The target was a dienelactone hydrolase domain-containing protein from an Actinomycetes bacterium.

Target sequence: MGVTGFCMGGGLALLLGATSPQVRAVSAFYPAMPWADYQPEWSAYAGKVAAIHTSEGDGGSAAEPIREVAEAIGQAGGTVELFDYAGTQHAFVNDHRPEVFDAPSAQLALSRTVEEFRSALLS

Starting nanobody, numbered sequentially rather than by an antibody scheme: EVQLVESGGGLVQPGGSLRLSCAASGSTLSRYRTAWYRQAPGKGRELVAGIYPNGSIEYADSVKGRFTISRDNAKNTLYLQMNSLRPEDTAVYYCAFLFVDRRRRIYRNYWGQGTLVTVSS

Here is the predicted structure of the unmutated complex.
């Protein structure tokens, strides 16, 4: 199963990858990390894949919470890729928010999600 | 390009021993964190033992004192010596190494196809 999530839902999607054996692939968009009361069991990512789509306005892939998650997933035996989207703000894929919607970046992030899921779920 | 090939699995009685090998090509194992994982039917993959590039070693609590991970850099091969085997060690054993490219923002584990270990009387 592949899971996507956005903002707080992105953080929850990453947590589901650390919780549910049926989740094999995660695509998280500008995730907000809900770890204050939850400690992810990163060992569950062994053999799983994740993609994290970061907005520049949130600090991009260089942001420490994002780097910490990527390191944790990789060390647990997972595969994770971090994507940067220049000129974007939080919620750049939400077409009901025209002030932040970025159609080219949203389309690219979606195509990367499809490719991730195709590769991970059809193997 | 990178290929990992496990071997050495088989059927063994409880208390027995096996030595697993993982031959690598297309990359140098000593540059990366390398590890053995195992997967029992209906369960997720779990770490068994790992070696970091600096030589430090980690073991799952369930195998400490019974299993020994090692690598031979000249042969580019990772080993797992498994002693005092128990039925709960029955699983497909995989070798993996972690490739990290911080410039491209990629953390990727490469996997072999696995070798079956069955511990049964």
């Amino acid at each position: 199963m592949g899971v996507t999530g956005f903002c707080m839902g992105g953080g929850l999607a990453l947590l589901l990858g650390a919780t549910s054996p049926q989740v094999r692939a995660v695509s998280a968009f500008y995730p907000a990390m809900p770890w204050a009361d939850y400690q992810p069991e990163w060992s569950a990512y062994a053999g799983k894949v994740a993609a994290i789509h970061t907005s520049e306005g949130d600090g991009g892939s260089a942001a420490e919470p994002i780097r910490e998650v990527a390191e944790a997933i990789g060390q647990a035996g997972g595969t994770v890729e971090l994507f940067d989207y220049a000129g974007t703000q939080h919620a750049f894929v939400n077409d009901h928010r025209p002030e932040v919607f970025d159609a080219p970046s949203a389309q690219l992030a979606l195509s990367r999600t499809v490719e991730e899921f195709r590769s991970a779920l059809l193997s | 390009e990178v290929q990992l090939v496990e071997s050495g699995g088989g059927l063994v009685q409880p208390g027995g021993s096996l030595r697993l090998s993982c031959a690598a090509s297309g990359s140098t194992l000593s540059r990366y964190r390398t590890a053995w994982y195992r997967q029992a039917p209906g369960k997720g993959r779990e770490l068994v033992a790992g070696i970091y590039p600096n030589g430090s070693i980690e073991y799952a609590d369930s195998v400490k004192g019974r299993f020994t991970i090692s690598r031979d850099n000249a042969k580019n091969t990772l080993y797992l010596q498994m002693n005092s085997l128990r039925p709960e060690d029955t699983a497909v054993y995989y070798c993996a190494f972690l490739f990290v490219d911080r410039r491209r923002r990629i953390y990727r584990n490469y996997w072999g196809q696995g070798t079956l270990v069955t511990v049964s009387s």

All structures and binding outcomes described here were computed, not measured.

The first trial made R33P and R105G in the starting binder, which served as the reference, and the predicted call was worse. In CDR1, R33 had hydrogen-bonded to the backbone and side chain of target Q75, whereas proline made no lasting contact. In CDR3, glycine kept the backbone hydrogen bond to target L82 but lost the arginine's bond to target S61 and its packing against both residues. Either loss may have mattered, and a new salt bridge from binder R108 to target E81 did not make up for them.

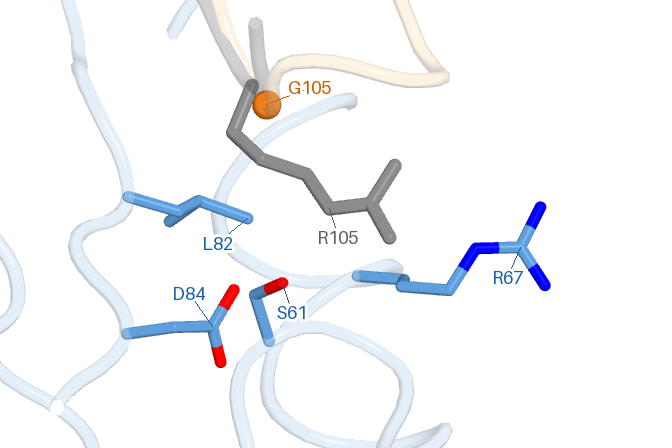
R105G near target S61 and L82, with the old side chain in gray, the new residue in orange and target residues in blue. Dashes in these pictures mark polar contacts in a single prediction; a bond that most other predictions lack is treated as absent in the text.

The second trial paired R102L with N109P, which seemed to hurt predicted binding badly. Both positions lay in CDR3. R102 had made no persistent contact, but N109 had hydrogen-bonded to the backbone of target G74 and G78, rested against target G77, and bonded through its own backbone to target T79. The variant could not be placed reliably. Proline lacks both the side-chain amide and a backbone NH, so it plausibly disrupted this network.

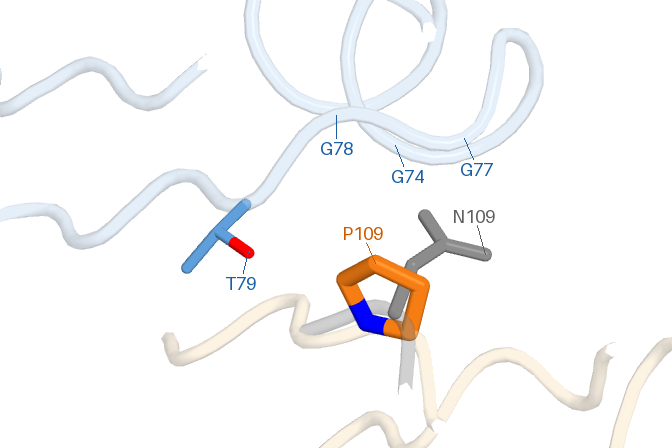
N109P beside target G74, G77, G78 and T79.

With Y52W and N109M in the third trial, the binder's modelled hold loosened sharply, and no dependable complex emerged. Y52, in CDR2, had only grazed target Q75. Methionine could not reproduce the hydrogen bonds of the N109 amide, a likely cost, although the bulkier tryptophan may have contributed.

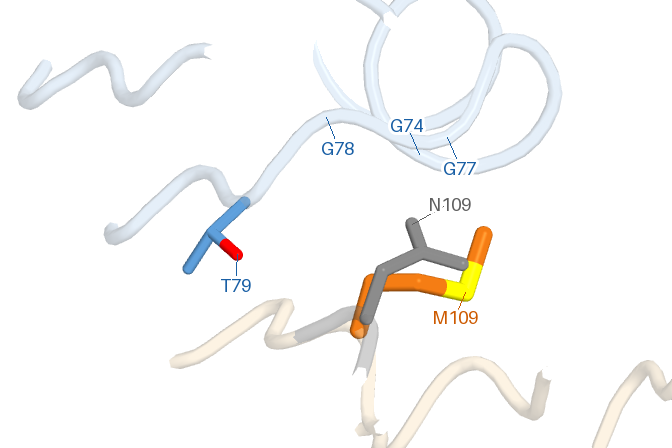
N109M beside target G74, G77, G78 and T79.

In the fourth trial, R31I and Y107W yielded a binder predicted to grip more firmly than the reference. Position 31, in CDR1, made no stable contact before or after. In CDR3, Y107 had lain against target A70, E71 and V80. Tryptophan kept those contacts and the backbone pairing with target V80, reached target G74 and L82, and added a hydrogen bond to target E71. Its larger ring probably covered the surface between helix and strand more fully, though it was not tested alone. Binder R33 lost its packing against target Q75. The double mutant became the reference.

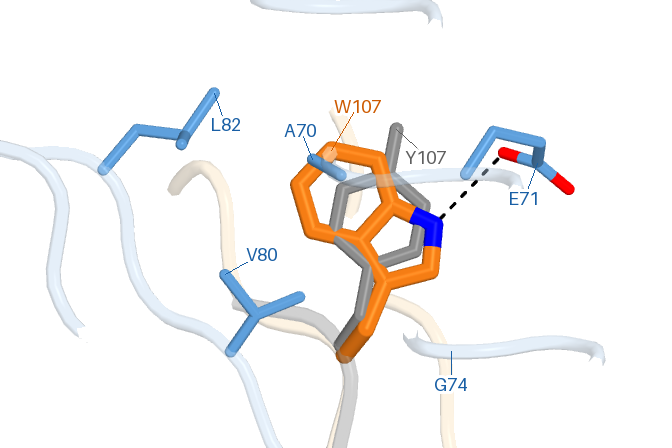
Y107W among target A70, E71, G74, V80 and L82.

When R33K and L98P were made in the fifth trial, computed binding went down steeply, leaving the binder's position uncertain. R33 had bonded to the backbone of target Q75, and L98, at the base of CDR3, had nestled against target G74 and Q75. Lysine preserved the positive charge, whereas proline shortened the side chain and constrained the backbone, making it the likelier cause.

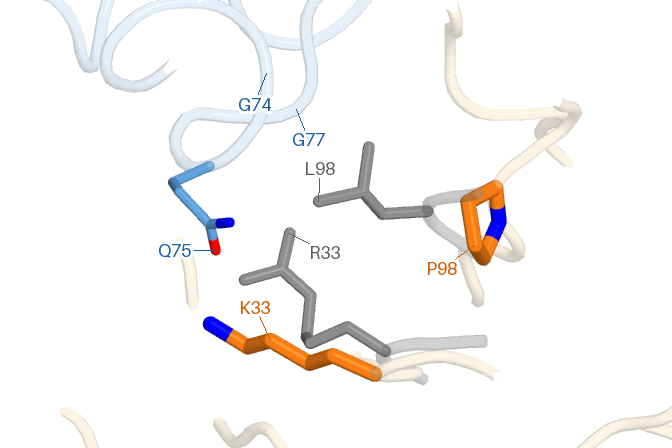
L98P and R33K laid onto the reference pose, near target G74, Q75 and G77.

For R104T and I106V, the sixth trial, the predicted call was worse. These CDR3 positions kept their partners: residue 104 still only brushed target L82, and valine lay against target E81 as isoleucine had. The contacts did not explain the decline.

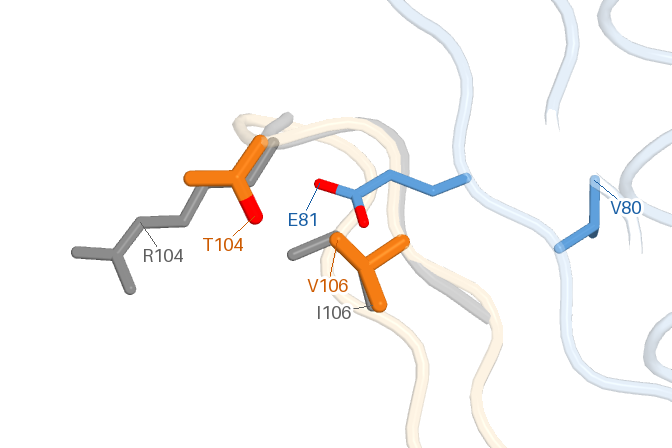
I106V and R104T with target V80 and E81.

The seventh trial combined R33T and N109T, which appeared to harm modelled binding. The binder settled in a different pose. Instead of bonding to target Q75, residue 33 skimmed target L12, while T109 touched target L16 and hydrogen-bonded to target T19. The two threonines may have lacked the reach to anchor the original site.

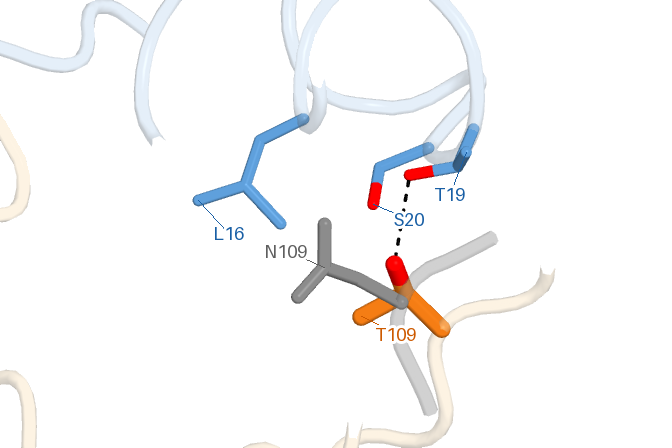
N109T near target L16, T19 and S20, with the old binder laid onto the new pose.

With R102K and N109D in the eighth trial, the predicted hold weakened greatly, and no trustworthy arrangement was found. In this reference, R102 formed a salt bridge with target E71, which lysine could in principle retain. Aspartate resembles asparagine in shape, but its charged side chain cannot donate hydrogen bonds, so it probably suited the target's backbone carbonyls poorly.

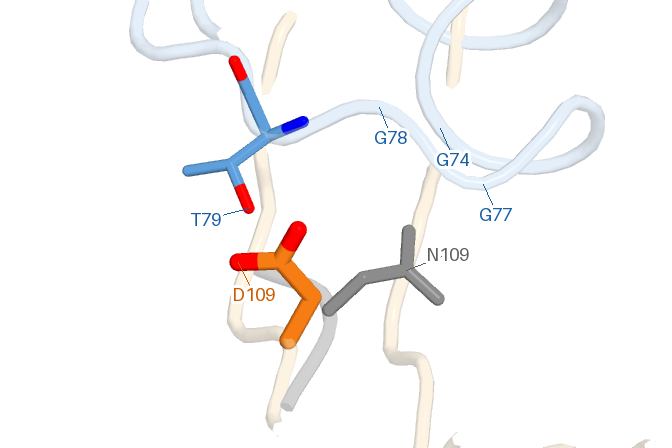
N109D laid onto the reference pose, beside target G74, G77, G78 and T79.

In the ninth trial, R33D and N109R gave a binder expected to grip far less firmly. Its placement was unresolved, so the reasons could only be inferred. Aspartate could not replace R33 as a donor to the backbone of target Q75, and arginine may have been too long for the glycine-rich target turn where N109 had fitted.

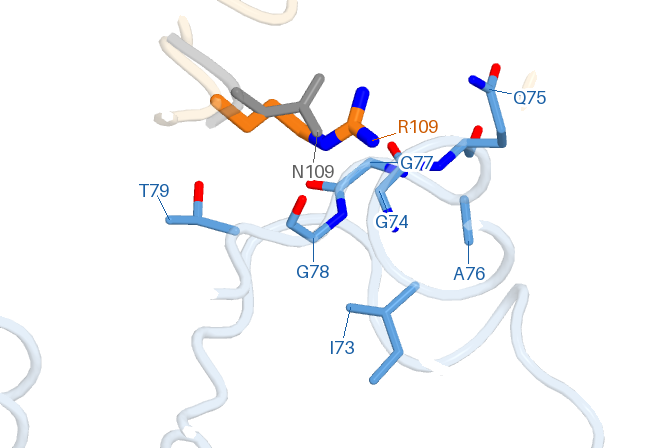
N109R laid onto the reference pose, along target residues I73 to T79.

Making R108Q and N109S in the tenth trial sent predicted binding far down. In CDR3, glutamine exchanged the packing of R108 against target T79 for a hydrogen bond. Serine bonded to target T79 and the backbone of target G77, but the links to target G74 and G78 vanished, as did the packing of binder framework residue Y37 against target G77. The new hydrogen bonds were apparently no substitute for the original network.

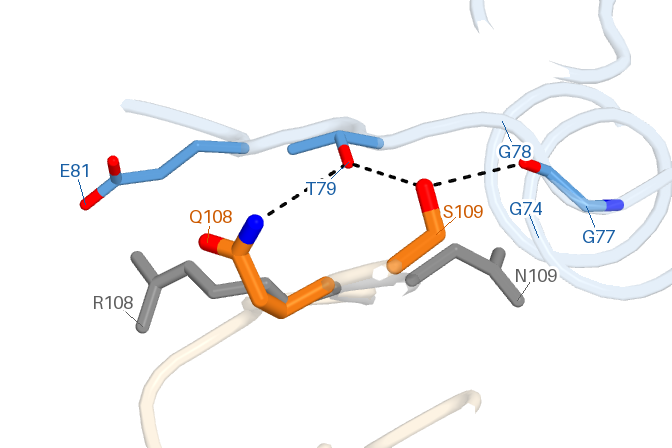
N109S and R108Q with target G74, G77, G78, T79 and E81.

For the eleventh trial, L98I with R102E, the computed verdict was far worse, with no convincing bound structure. Glutamate put a negative charge where R102 had paired with target E71, possibly turning attraction into repulsion. Isoleucine, which branches closer to the backbone, may also have fitted target G74 and Q75 less well than leucine.

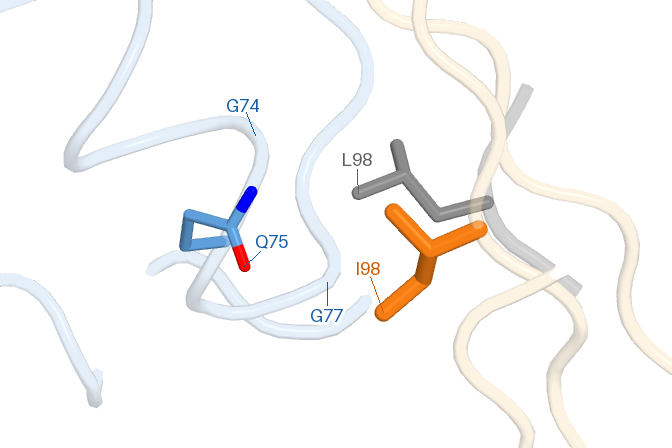
L98I near target G74, Q75 and G77.

The twelfth trial introduced L98E and R105Y, which seemed to damage predicted binding severely and left the pose in doubt. Glutamate brought a charge to the spot where leucine had covered target G74 and Q75. Tyrosine replaced a flexible arginine that had bonded to target S61 and lain along target S61, A62 and L82. Either mutation could have been responsible.

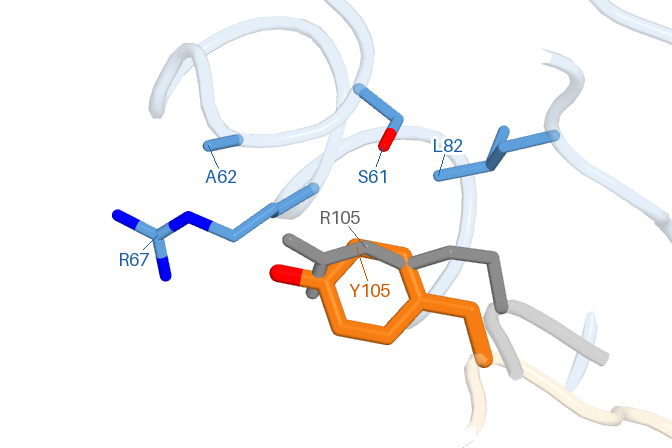
R105Y laid onto the reference pose, near target S61, A62, R67 and L82.

With R108G and N109L in the thirteenth trial, the modelled hold became much looser, and the binder had no well-defined position. Glycine removed the side chain that had leaned on target T79 and may have made CDR3 more flexible. Leucine, though close to asparagine in size, offered no polar group to the backbone of target G74 and G78.

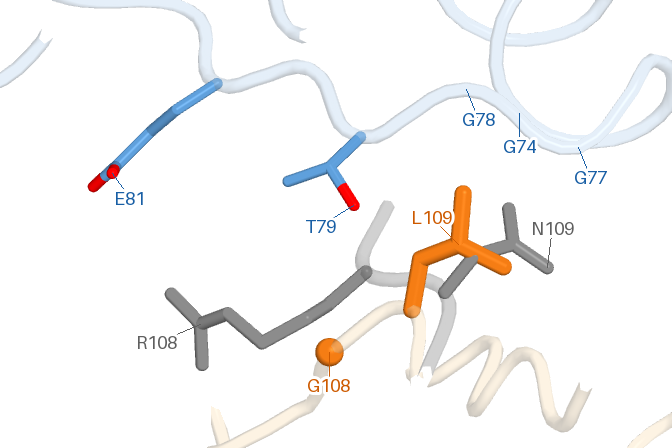
N109L and R108G laid onto the reference pose, near target G74, G78, T79 and E81.

In the fourteenth trial, R33K and I57T produced a binder predicted to grip more firmly. Lysine kept the bond to the backbone of target Q75 and added one to its side chain. Position 57, in CDR2, had no sustained contact in either form. The added bond was a plausible explanation, though neither mutation was isolated. The result also pointed to L98P as the problem in the fifth trial. This variant became the reference.

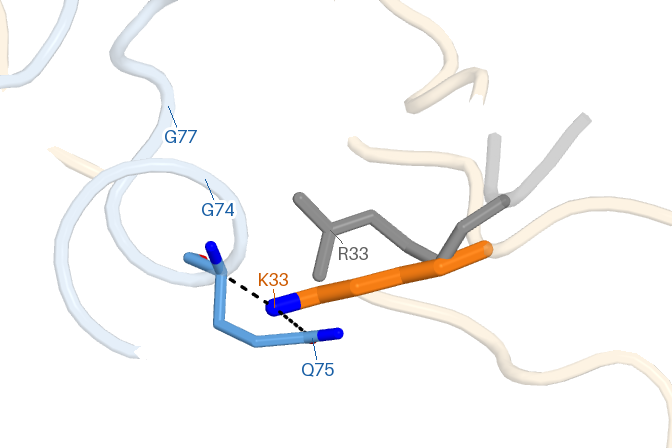
R33K near target G74, Q75 and G77.

When Y52W and N109L were made in the fifteenth trial, expected binding dropped heavily, and no reliable complex was obtained. Y52 had only lightly touched target Q75, so losing the N109 bonds to target G74 and G78 was the more evident explanation, although a cost from tryptophan could not be excluded.

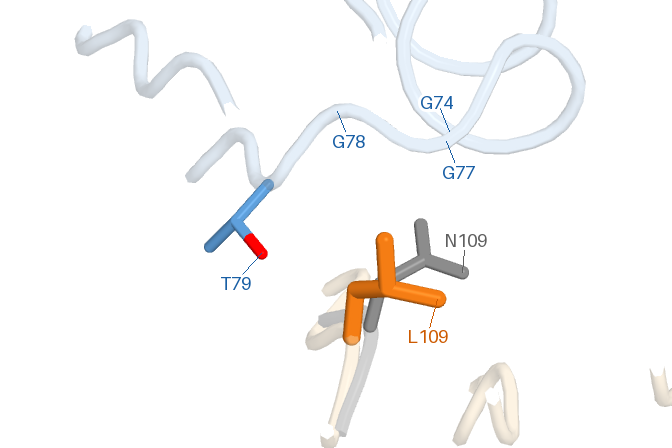
N109L laid onto the reference pose, beside target G74, G77, G78 and T79.

The best design came from the fourteenth trial and carried R31I, R33K, I57T and Y107W. It was predicted to bind far better than the start, with a confidently modelled interface.

Final sequence: EVQLVESGGGLVQPGGSLRLSCAASGSTLSIYKTAWYRQAPGKGRELVAGIYPNGSTEYADSVKGRFTISRDNAKNTLYLQMNSLRPEDTAVYYCAFLFVDRRRRIWRNYWGQGTLVTVSS

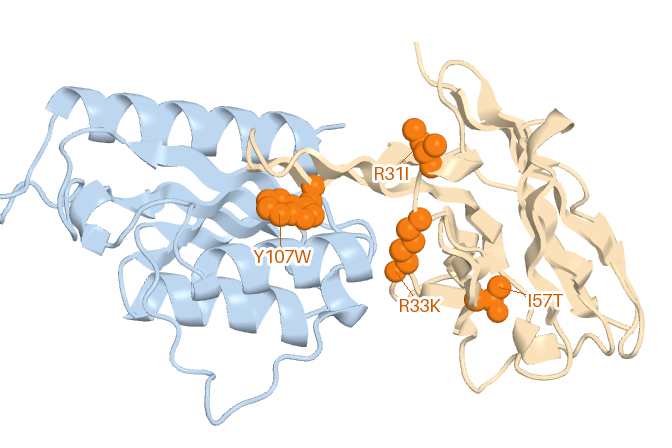
The final complex, with the target in pale blue, the binder in pale orange and the side chains that differ from the start as orange spheres.

Against this target, the predictions favored a CDR3 that paired its backbone with target V80 and L82 and placed a large aromatic hydrogen-bond donor, W107, between that strand and the neighboring helix. They also favored a long, positive donor at binder position 33 for target Q75, leucine at 98 against target G74 and Q75, and arginines at 102 and 105 for target E71 and S61, respectively. Binder I106 and R108 lay along the strand, while framework residues Y37, R45 and W111 covered the patch around target A46, G47 and G77.

Most consistently, the predictions favored keeping binder N109, whose compact amide met the backbone of the target's glycine-rich turn. Every replacement fared worse, though each came with a second mutation. With the same caveat, they argued against proline or acidic residues at binder positions 33, 98 and 109, charge reversal at 102, and glycine at 105 or 108.